The surface covered by this antibody Fv was a mostly helical patch, with several leucines and a tyrosine bordered by serines and arginines. It belonged to a sulfate transporter/antisigma-factor antagonist STAS protein from Sphaerotilaceae, and the sequence may represent just one domain. All structures and binding effects here were inferred by computation, not observed.

The target sequence was: MLSLPERLTHVETPPTLRSLFAEMDALPAGTSVVIDGHQLGRFDSSALGLLLSCRRHAQTHGRGFSTQALPQRLVRLASLYGLSGCI

The starting Fv was: VH: QVQLVQSGGEVKKPGASVKVSCKASGYIFLRSRDSWVRQAPGQGLEWMGWIIPLFGVTKYAQKVQGRVSMTIDTHTSTANMELRSLRSDDTAVYYCAKLIVRETGGDFEPYMNVWGQGTTVTVSS VL: DVVMTQSPLSLPVTLGQPASISCRSSQSLLDSNGVTHLSWFQQRPGQSPRRLIYKVSNRDSGVPDRFSGSGSGTDFTLKISRVEAEDVGVYYCMQDLPGLATFGGGTKVEIK

Predicted complex (target, then binder):
Amino acid sequence: MLSLPERLTHVETPPTLRSLFAEMDALPAGTSVVIDGHQLGRFDSSALGLLLSCRRHAQTHGRGFSTQALPQRLVRLASLYGLSGCI
Amino acid sequence: QVQLVQSGGEVKKPGASVKVSCKASGYIFLRSRDSWVRQAPGQGLEWMGWIIPLFGVTKYAQKVQGRVSMTIDTHTSTANMELRSLRSDDTAVYYCAKLIVRETGGDFEPYMNVWGQGTTVTVSS
Amino acid sequence: DVVMTQSPLSLPVTLGQPASISCRSSQSLLDSNGVTHLSWFQQRPGQSPRRLIYKVSNRDSGVPDRFSGSGSGTDFTLKISRVEAEDVGVYYCMQDLPGLATFGGGTKVEIK
């Protein structure tokens, strides 16, 4: 289980994404990726972009992908773009 | 406000490619989903696909999958749709449309749905 | 793909009278968040389409209140309470659940 930080705007997204990819690559082969959003409070639309990148990374490496405890505001943003099924 | 201006009409032969451009005026933010819709003569609307500029995510209709590419040039605020391996049944008016999303009161909502004027593509041998 | 079926295909109306257009989807348009992904578009002769209604019943900005949408699940209706000359055109329903869109076949509204 990998956690999102409290703040995830376009400023934090690049280093956060690199860190998450490193954590995912360290998982045992075939282990599913679960991203936890419990701590996420402040974010912009780039947070959704980060989740989509994590999903692609997991799928490219043969891993399942899911999220949990995402803020409702982020879930609604995904719905507006037609991306609910991707997170 | 936001206006979408599309490139001029084109006549093509079967097997060729066409690229239709859609330039946004007054648009300086990438918070949108950009859709392409076509309409064959005397027929209804057919969705071709969309691109989300901020994420680079595309989805294409099955009928055109493998022949279509949708891209964004952020420097010129221009969306492009390329359709390859043209056939006579690709003859249509091609529309671009933007669904603009904005944040109001700490939440996200649809703001505008704006359409270009259309671009006629004729495929004939 | 979700199939969208409109009726009638042609709807001749008298000015000032109501008009009603039906749209049926091959599957429910309700998503897991309680949002129903049904929109209505108008295309006047020689013009680009414009959206009238989104999420079943929400009018876009600048759309007259004589237009209303209703329905749920798989059955939806667009109503024009009093048809005006400017309402001539073709009306399309559209679904985009989840993010893949399909249009109905269209309903041509014309004045008798």

Numbering ran sequentially along each chain. Residues marked VH or VL belonged to the binder, and unmarked ones to the target. Each round made replacements in the best design so far, the incumbent.

The first round tried VH R33F+I52R+D107M. VH Arg33 had hydrogen-bonded to the backbone of Tyr81, VH Ile52 had rested against Tyr81 and Leu83, and VH Asp107 had formed a salt bridge with Arg76. The variant came out far behind in the prediction. It could not be placed reliably on the target, so its contacts were unknown. Removing two polar links while putting a charge beside hydrophobic residues was a plausible cause.

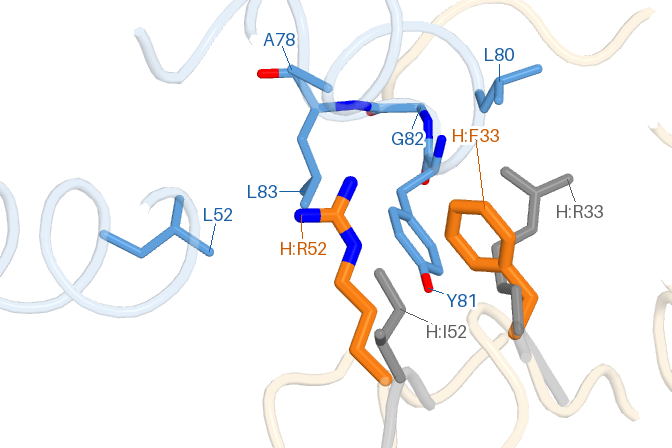
VH I52R+R33F, laid onto the earlier pose near Leu80, Tyr81 and Leu83, with old side chains gray, new ones orange and target residues blue. Here and below, any dashes link polar atoms that lie close in one sampled model; the text follows the consensus of the predictions, so the two can differ.

Round two made VH F55L+F108V. In CDR-H2, VH Phe55 had spanned Leu48, Gly49, Leu52, Tyr81 and Leu83, while VH Phe108 in CDR-H3 had leaned on Arg73 and Leu77. The prediction put this pair behind. The valine kept both neighbors, and VH Glu103 gained a hydrogen bond to Ser45, but the leucine only skimmed its patch, probably lacking the breadth of the ring.

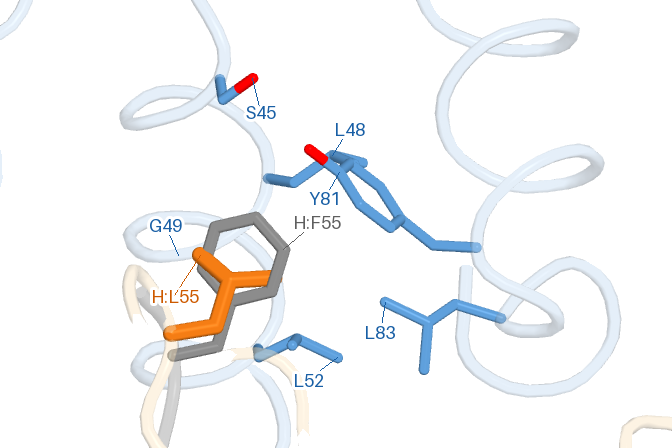
VH F55L among Leu48, Gly49, Leu52, Tyr81 and Leu83.

Round three moved to CDR-L1 with VL N33A+V35I. VL Asn33 had grazed Val75 and Ser84, and VL Val35 had made no lasting contact. This design came out ahead in the prediction and became the incumbent. The alanine nestled against Val75 and Arg76, its backbone hydrogen-bonding to Gln72, while the isoleucine reached Arg76 and Leu80. Together, a smaller residue and a longer one seemed to seat the loop against the helix, where even arginine offered a nonpolar stalk.

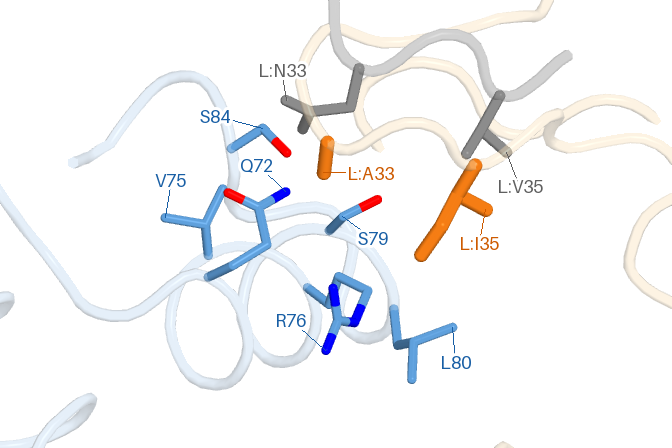
VL N33A+V35I beside Gln72, Val75, Arg76 and Leu80.

Next came VH R33V+K59T. VH Arg33, in CDR-H1, had still held the Tyr81 backbone, whereas VH Lys59 had no regular partner. In the prediction, the variant fell far behind. Valine touched Tyr81, but its side chain could not donate a hydrogen bond, and VL Ala33 lost its bond to Gln72. The missing arginine was the likelier cause, though it was not tested alone.

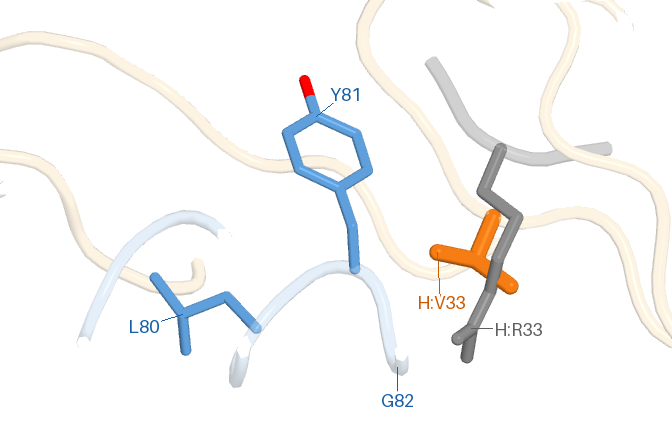
VH R33V near Leu80, Tyr81 and Gly82.

Round five brought VH R31E+G56D+V101I. VH Arg31 had brushed Ser45 and Tyr81, VH Gly56 had no steady partner, and VH Val101 had lain against Tyr81. The trio finished ahead in the prediction and was carried forward. The glutamate hydrogen-bonded to Ser45, and the isoleucine, one carbon larger than valine, covered Leu80 as well as Tyr81. The aspartate found no lasting contact, so the other two offered the readier explanation.

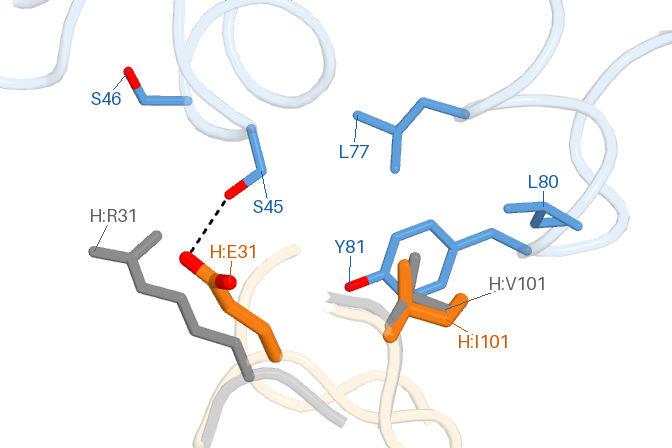
VH V101I+R31E with Ser45, Leu80 and Tyr81.

Round six combined VH F55L+I101K+G106D. VH Phe55 had covered its leucine-rich patch, VH Ile101 had met Leu80 and Tyr81, and VH Gly106 had just reached Arg73. The prediction left this design far behind. The leucine missed Gly49 and Leu83, the lysine kept its neighbors and bonded to the Leu80 backbone, and the aspartate only grazed Arg73 and Arg76. VH Ile52, VL Ala33 and VL Ile35 also lost contacts, suggesting that less bulk and more charge had loosened the hydrophobic center.

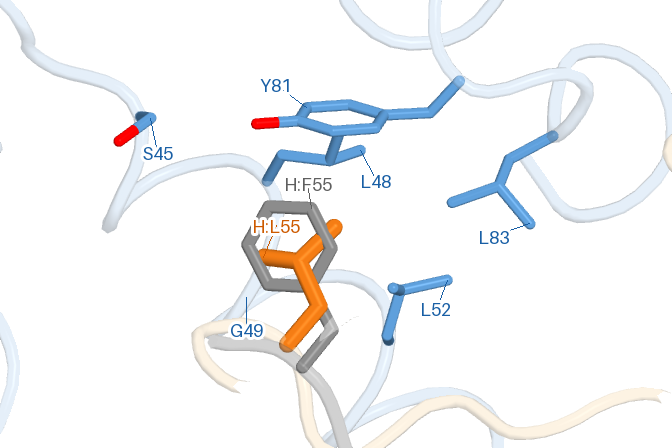
VH F55L facing Leu48, Leu52, Tyr81 and Leu83.

In round seven, the replacements were VL D31Q+I35W. VL Asp31 had hydrogen-bonded to Ser79 and Ser84, and VL Ile35 had sat against Arg76 and Leu80. The predicted result was about level, and the incumbent stayed. Glutamine lost the serine bonds, while tryptophan kept the isoleucine's partners. The Gln72 bond also went, but VL His37 gained contact with Leu80, so gains and losses may have cancelled.

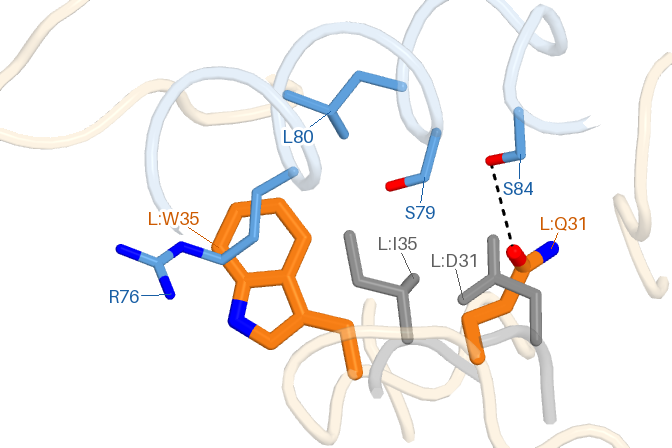
VL I35W+D31Q alongside Arg76, Ser79, Leu80 and Ser84.

Round eight joined VH E31Q to VL I35Y+P98Q. VH Glu31 had bonded to Ser45, VL Ile35 had met Arg76 and Leu80, and VL Pro98 in CDR-L3 had brushed Gly82. The design drew roughly even in the prediction and was not kept. VH Gln31 preserved the Ser45 bond, which apparently needed no charge. The tyrosine added contact with Ser79 and VL Gln98 bonded to the Gly85 backbone, gains perhaps offset by losing the Gln72 bond.

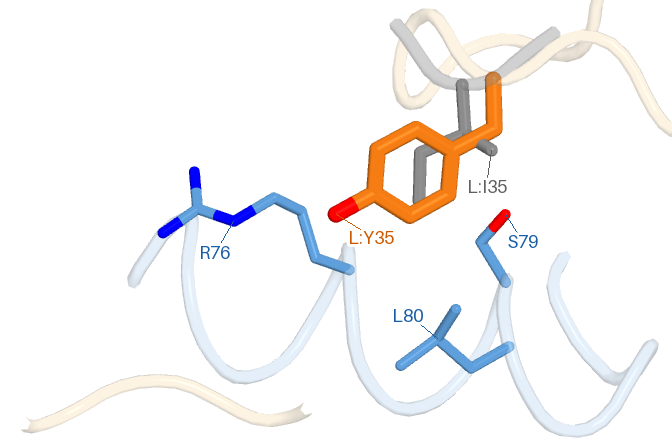
VL I35Y next to Arg76, Ser79 and Leu80.

Round nine paired VH E31K with VL I35L+G99E. VH Glu31 had held Ser45, VL Ile35 had covered Arg76 and Leu80, and VL Gly99 had lightly touched Gly82. This combination came out behind in the prediction. Lysine lost the Ser45 bond, and leucine, branched differently from isoleucine, made only glancing contact. Those losses seemingly outweighed the glutamate's contact with Cys86 and a new backbone bond from VH Phe108 to Arg76.

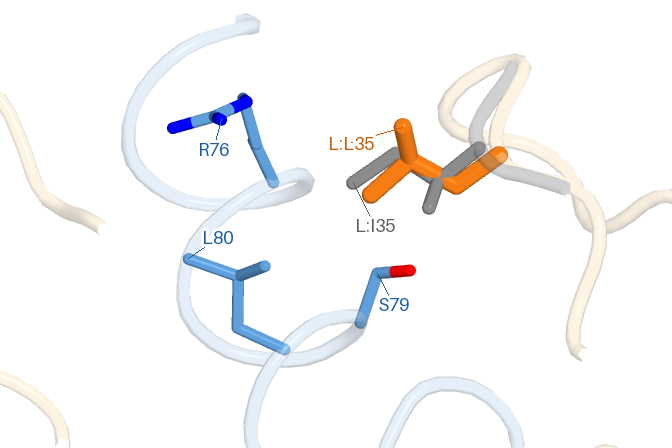
VL I35L with Arg76, Ser79 and Leu80.

Round ten tried VH E31T+F55V+E103T. VH Glu31 had bonded to Ser45, VH Phe55 had stretched from Leu48 to Leu83, and VH Glu103 had formed a salt bridge with Arg73. The variant landed far behind in the prediction. VH Thr31 bonded to Tyr81 instead, the valine fell short of Tyr81 and Leu83, and VH Thr103 had no stable partner. Losing both ring and charge pair probably cost more than was recovered by new contacts, including a salt bridge from VH Asp56 to Arg56.

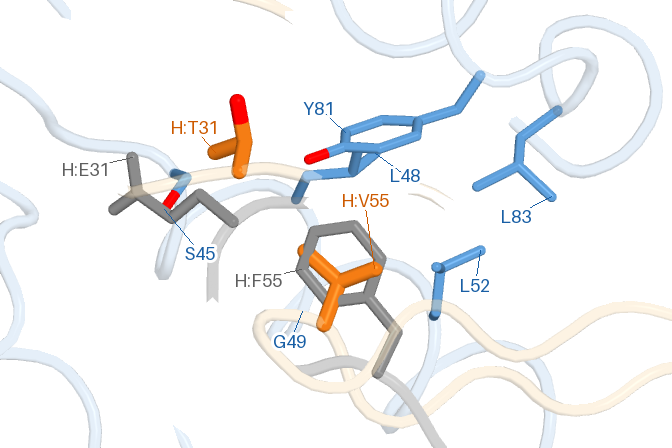
VH F55V+E31T near Ser45, Leu48, Leu52, Tyr81 and Leu83.

Round eleven made VH F55D+F108Y with VL I35Y. VH Phe55 had occupied the leucine patch, VH Phe108 had touched Phe43, Arg73 and Leu77, and VL Ile35 had met Arg76 and Leu80. The prediction placed the variant behind. Aspartate traded the whole hydrophobic patch for a salt bridge with Arg56, likely a poor exchange. Both tyrosines largely kept the earlier contacts, although VH Tyr108 lost Phe43.

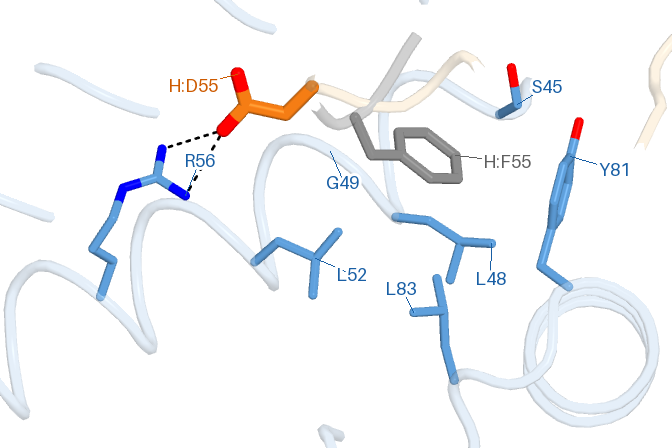
VH F55D amid Leu48, Leu52, Arg56, Tyr81 and Leu83.

Round twelve introduced VH L54M+G106Y with VL P98G. All three old residues had made only faint contact: VH Leu54 with Ser45, VH Gly106 with Arg73, and VL Pro98 with Gly82. In the prediction this design moved ahead, becoming the incumbent. The flexible methionine settled against Ser45, while the other two stayed marginal. That closer fit may have helped, as might altered loop flexibility.

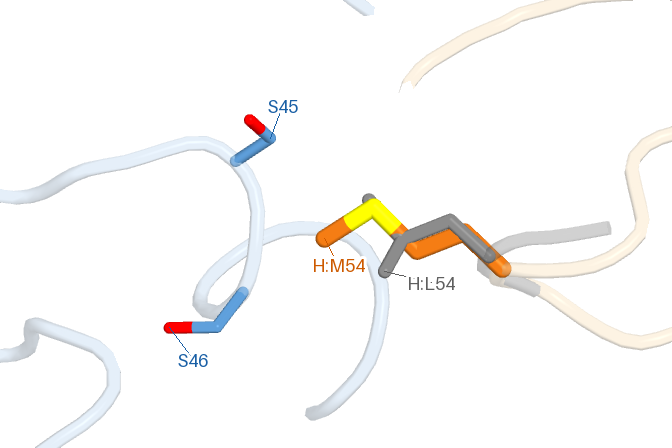
VH L54M beside Ser45 and Ser46.

Round thirteen tested VH R33Q with VL L100R. VH Arg33 had bonded to the Tyr81 backbone, and VL Leu100 had no consistent target contact. The pair came out behind in the prediction. Glutamine kept the bond and the new arginine found no partner, so contacts at those positions did not explain the result. Elsewhere, VH Met54 slipped from Ser45 and VL Ala33 from Arg76, hinting at a wider shift.

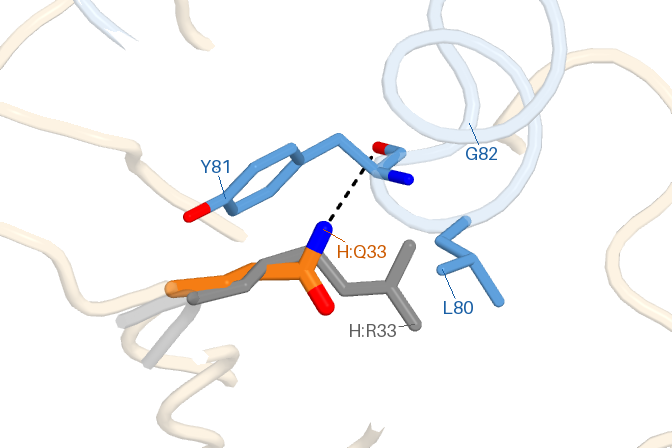
VH R33Q by Leu80, Tyr81 and Gly82.

Round fourteen combined VH Y106G with VL D60A. VH Tyr106 had skimmed Arg73, while VL Asp60 in CDR-L2 had made no lasting contact. The prediction was essentially a tie, leaving the incumbent in place. The restored glycine bonded to Arg73 through its backbone, while VL Lys55 came near the like-charged Arg76. The tie suggested that the tyrosine had contributed little, though the second replacement clouded that inference.

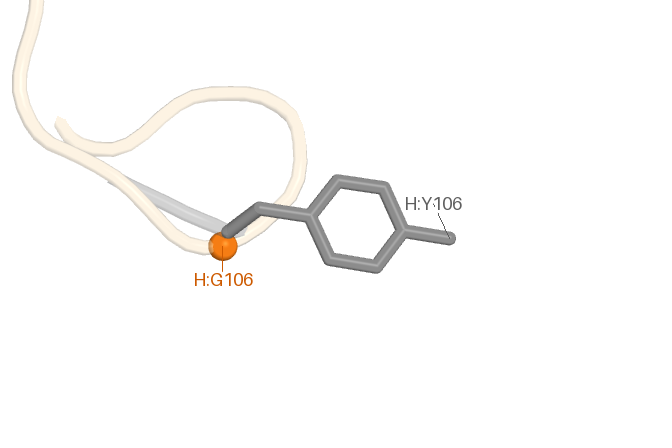
VH Y106G, with no target residue near enough to be drawn.

Round fifteen tried VH K59I+D107E with VL H37N. VH Lys59 had grazed Gly82, VH Asp107 had paired with Arg76, and VL His37 had both touched and hydrogen-bonded to Ser79. The variant ended up behind in the prediction. Asparagine bonded to Ser79 and Ser84, and isoleucine brushed Leu83, but glutamate lost the salt bridge despite keeping the charge. Its extra length may have spoiled the geometry. VH Phe55 also let go of Leu83, and VL Ile35 of Leu80.

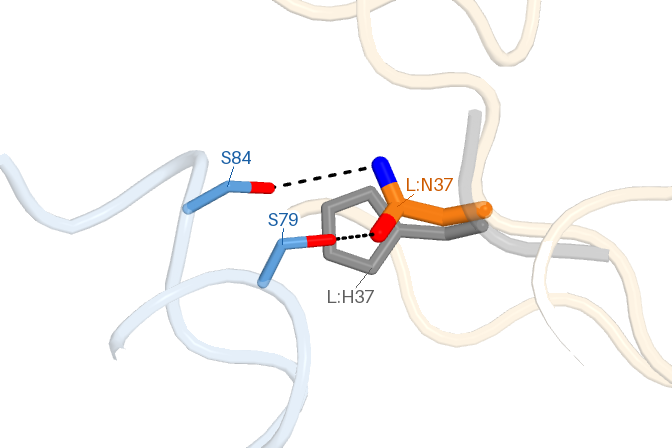
VL H37N near Ser79 and Ser84, with the old binder laid onto the new pose.

The best design was therefore the one from round twelve, carrying VH R31E+L54M+G56D+V101I+G106Y and VL N33A+V35I+P98G. It came out far ahead of the start in the prediction, with a confidently modelled interface.

Its sequence was: VH: QVQLVQSGGEVKKPGASVKVSCKASGYIFLESRDSWVRQAPGQGLEWMGWIIPMFDVTKYAQKVQGRVSMTIDTHTSTANMELRSLRSDDTAVYYCAKLIIRETGYDFEPYMNVWGQGTTVTVSS VL: DVVMTQSPLSLPVTLGQPASISCRSSQSLLDSAGITHLSWFQQRPGQSPRRLIYKVSNRDSGVPDRFSGSGSGTDFTLKISRVEAEDVGVYYCMQDLGGLATFGGGTKVEIK

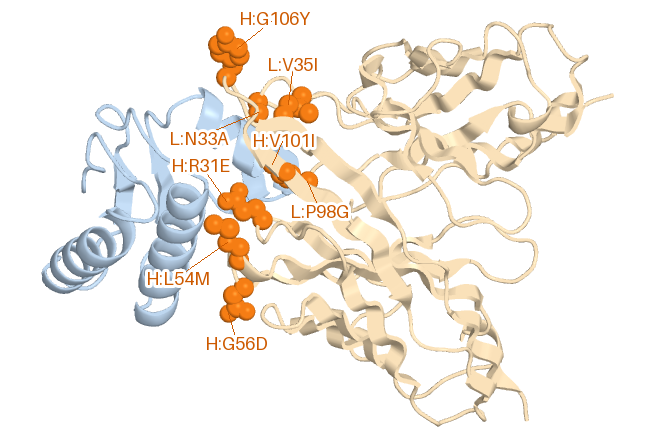
The whole final complex, with the target pale blue, the binder pale orange and side chains that differ from the start as orange spheres.

So what did this target want? The predictions favored a hydrophobic center: a broad ring at VH 55 across the leucine patch, isoleucines at VH 52 and 101 around Tyr81, VH Phe108 against Leu77, and VH Pro110 against Leu80. Beside these, they favored a small residue at VL 33 and isoleucine at VL 35, where aromatic rings also appeared tolerable.

Around that center, they favored well-placed polar partners: VH Arg33 for the Tyr81 backbone, VH Glu103 for Arg73, VH Asp107 for Arg76, and VL Asp31 and VL His37 for Ser79. Ser45 suited glutamate or glutamine at VH 31, with methionine at VH 54 alongside.

Because replacements always came in groups, the warnings remained inferences. The predictions argued against shrinking or charging VH Phe55, replacing VH Arg33, putting positive charge at VH 52 or 101, and disturbing either CDR-H3 salt bridge, even with another acidic residue.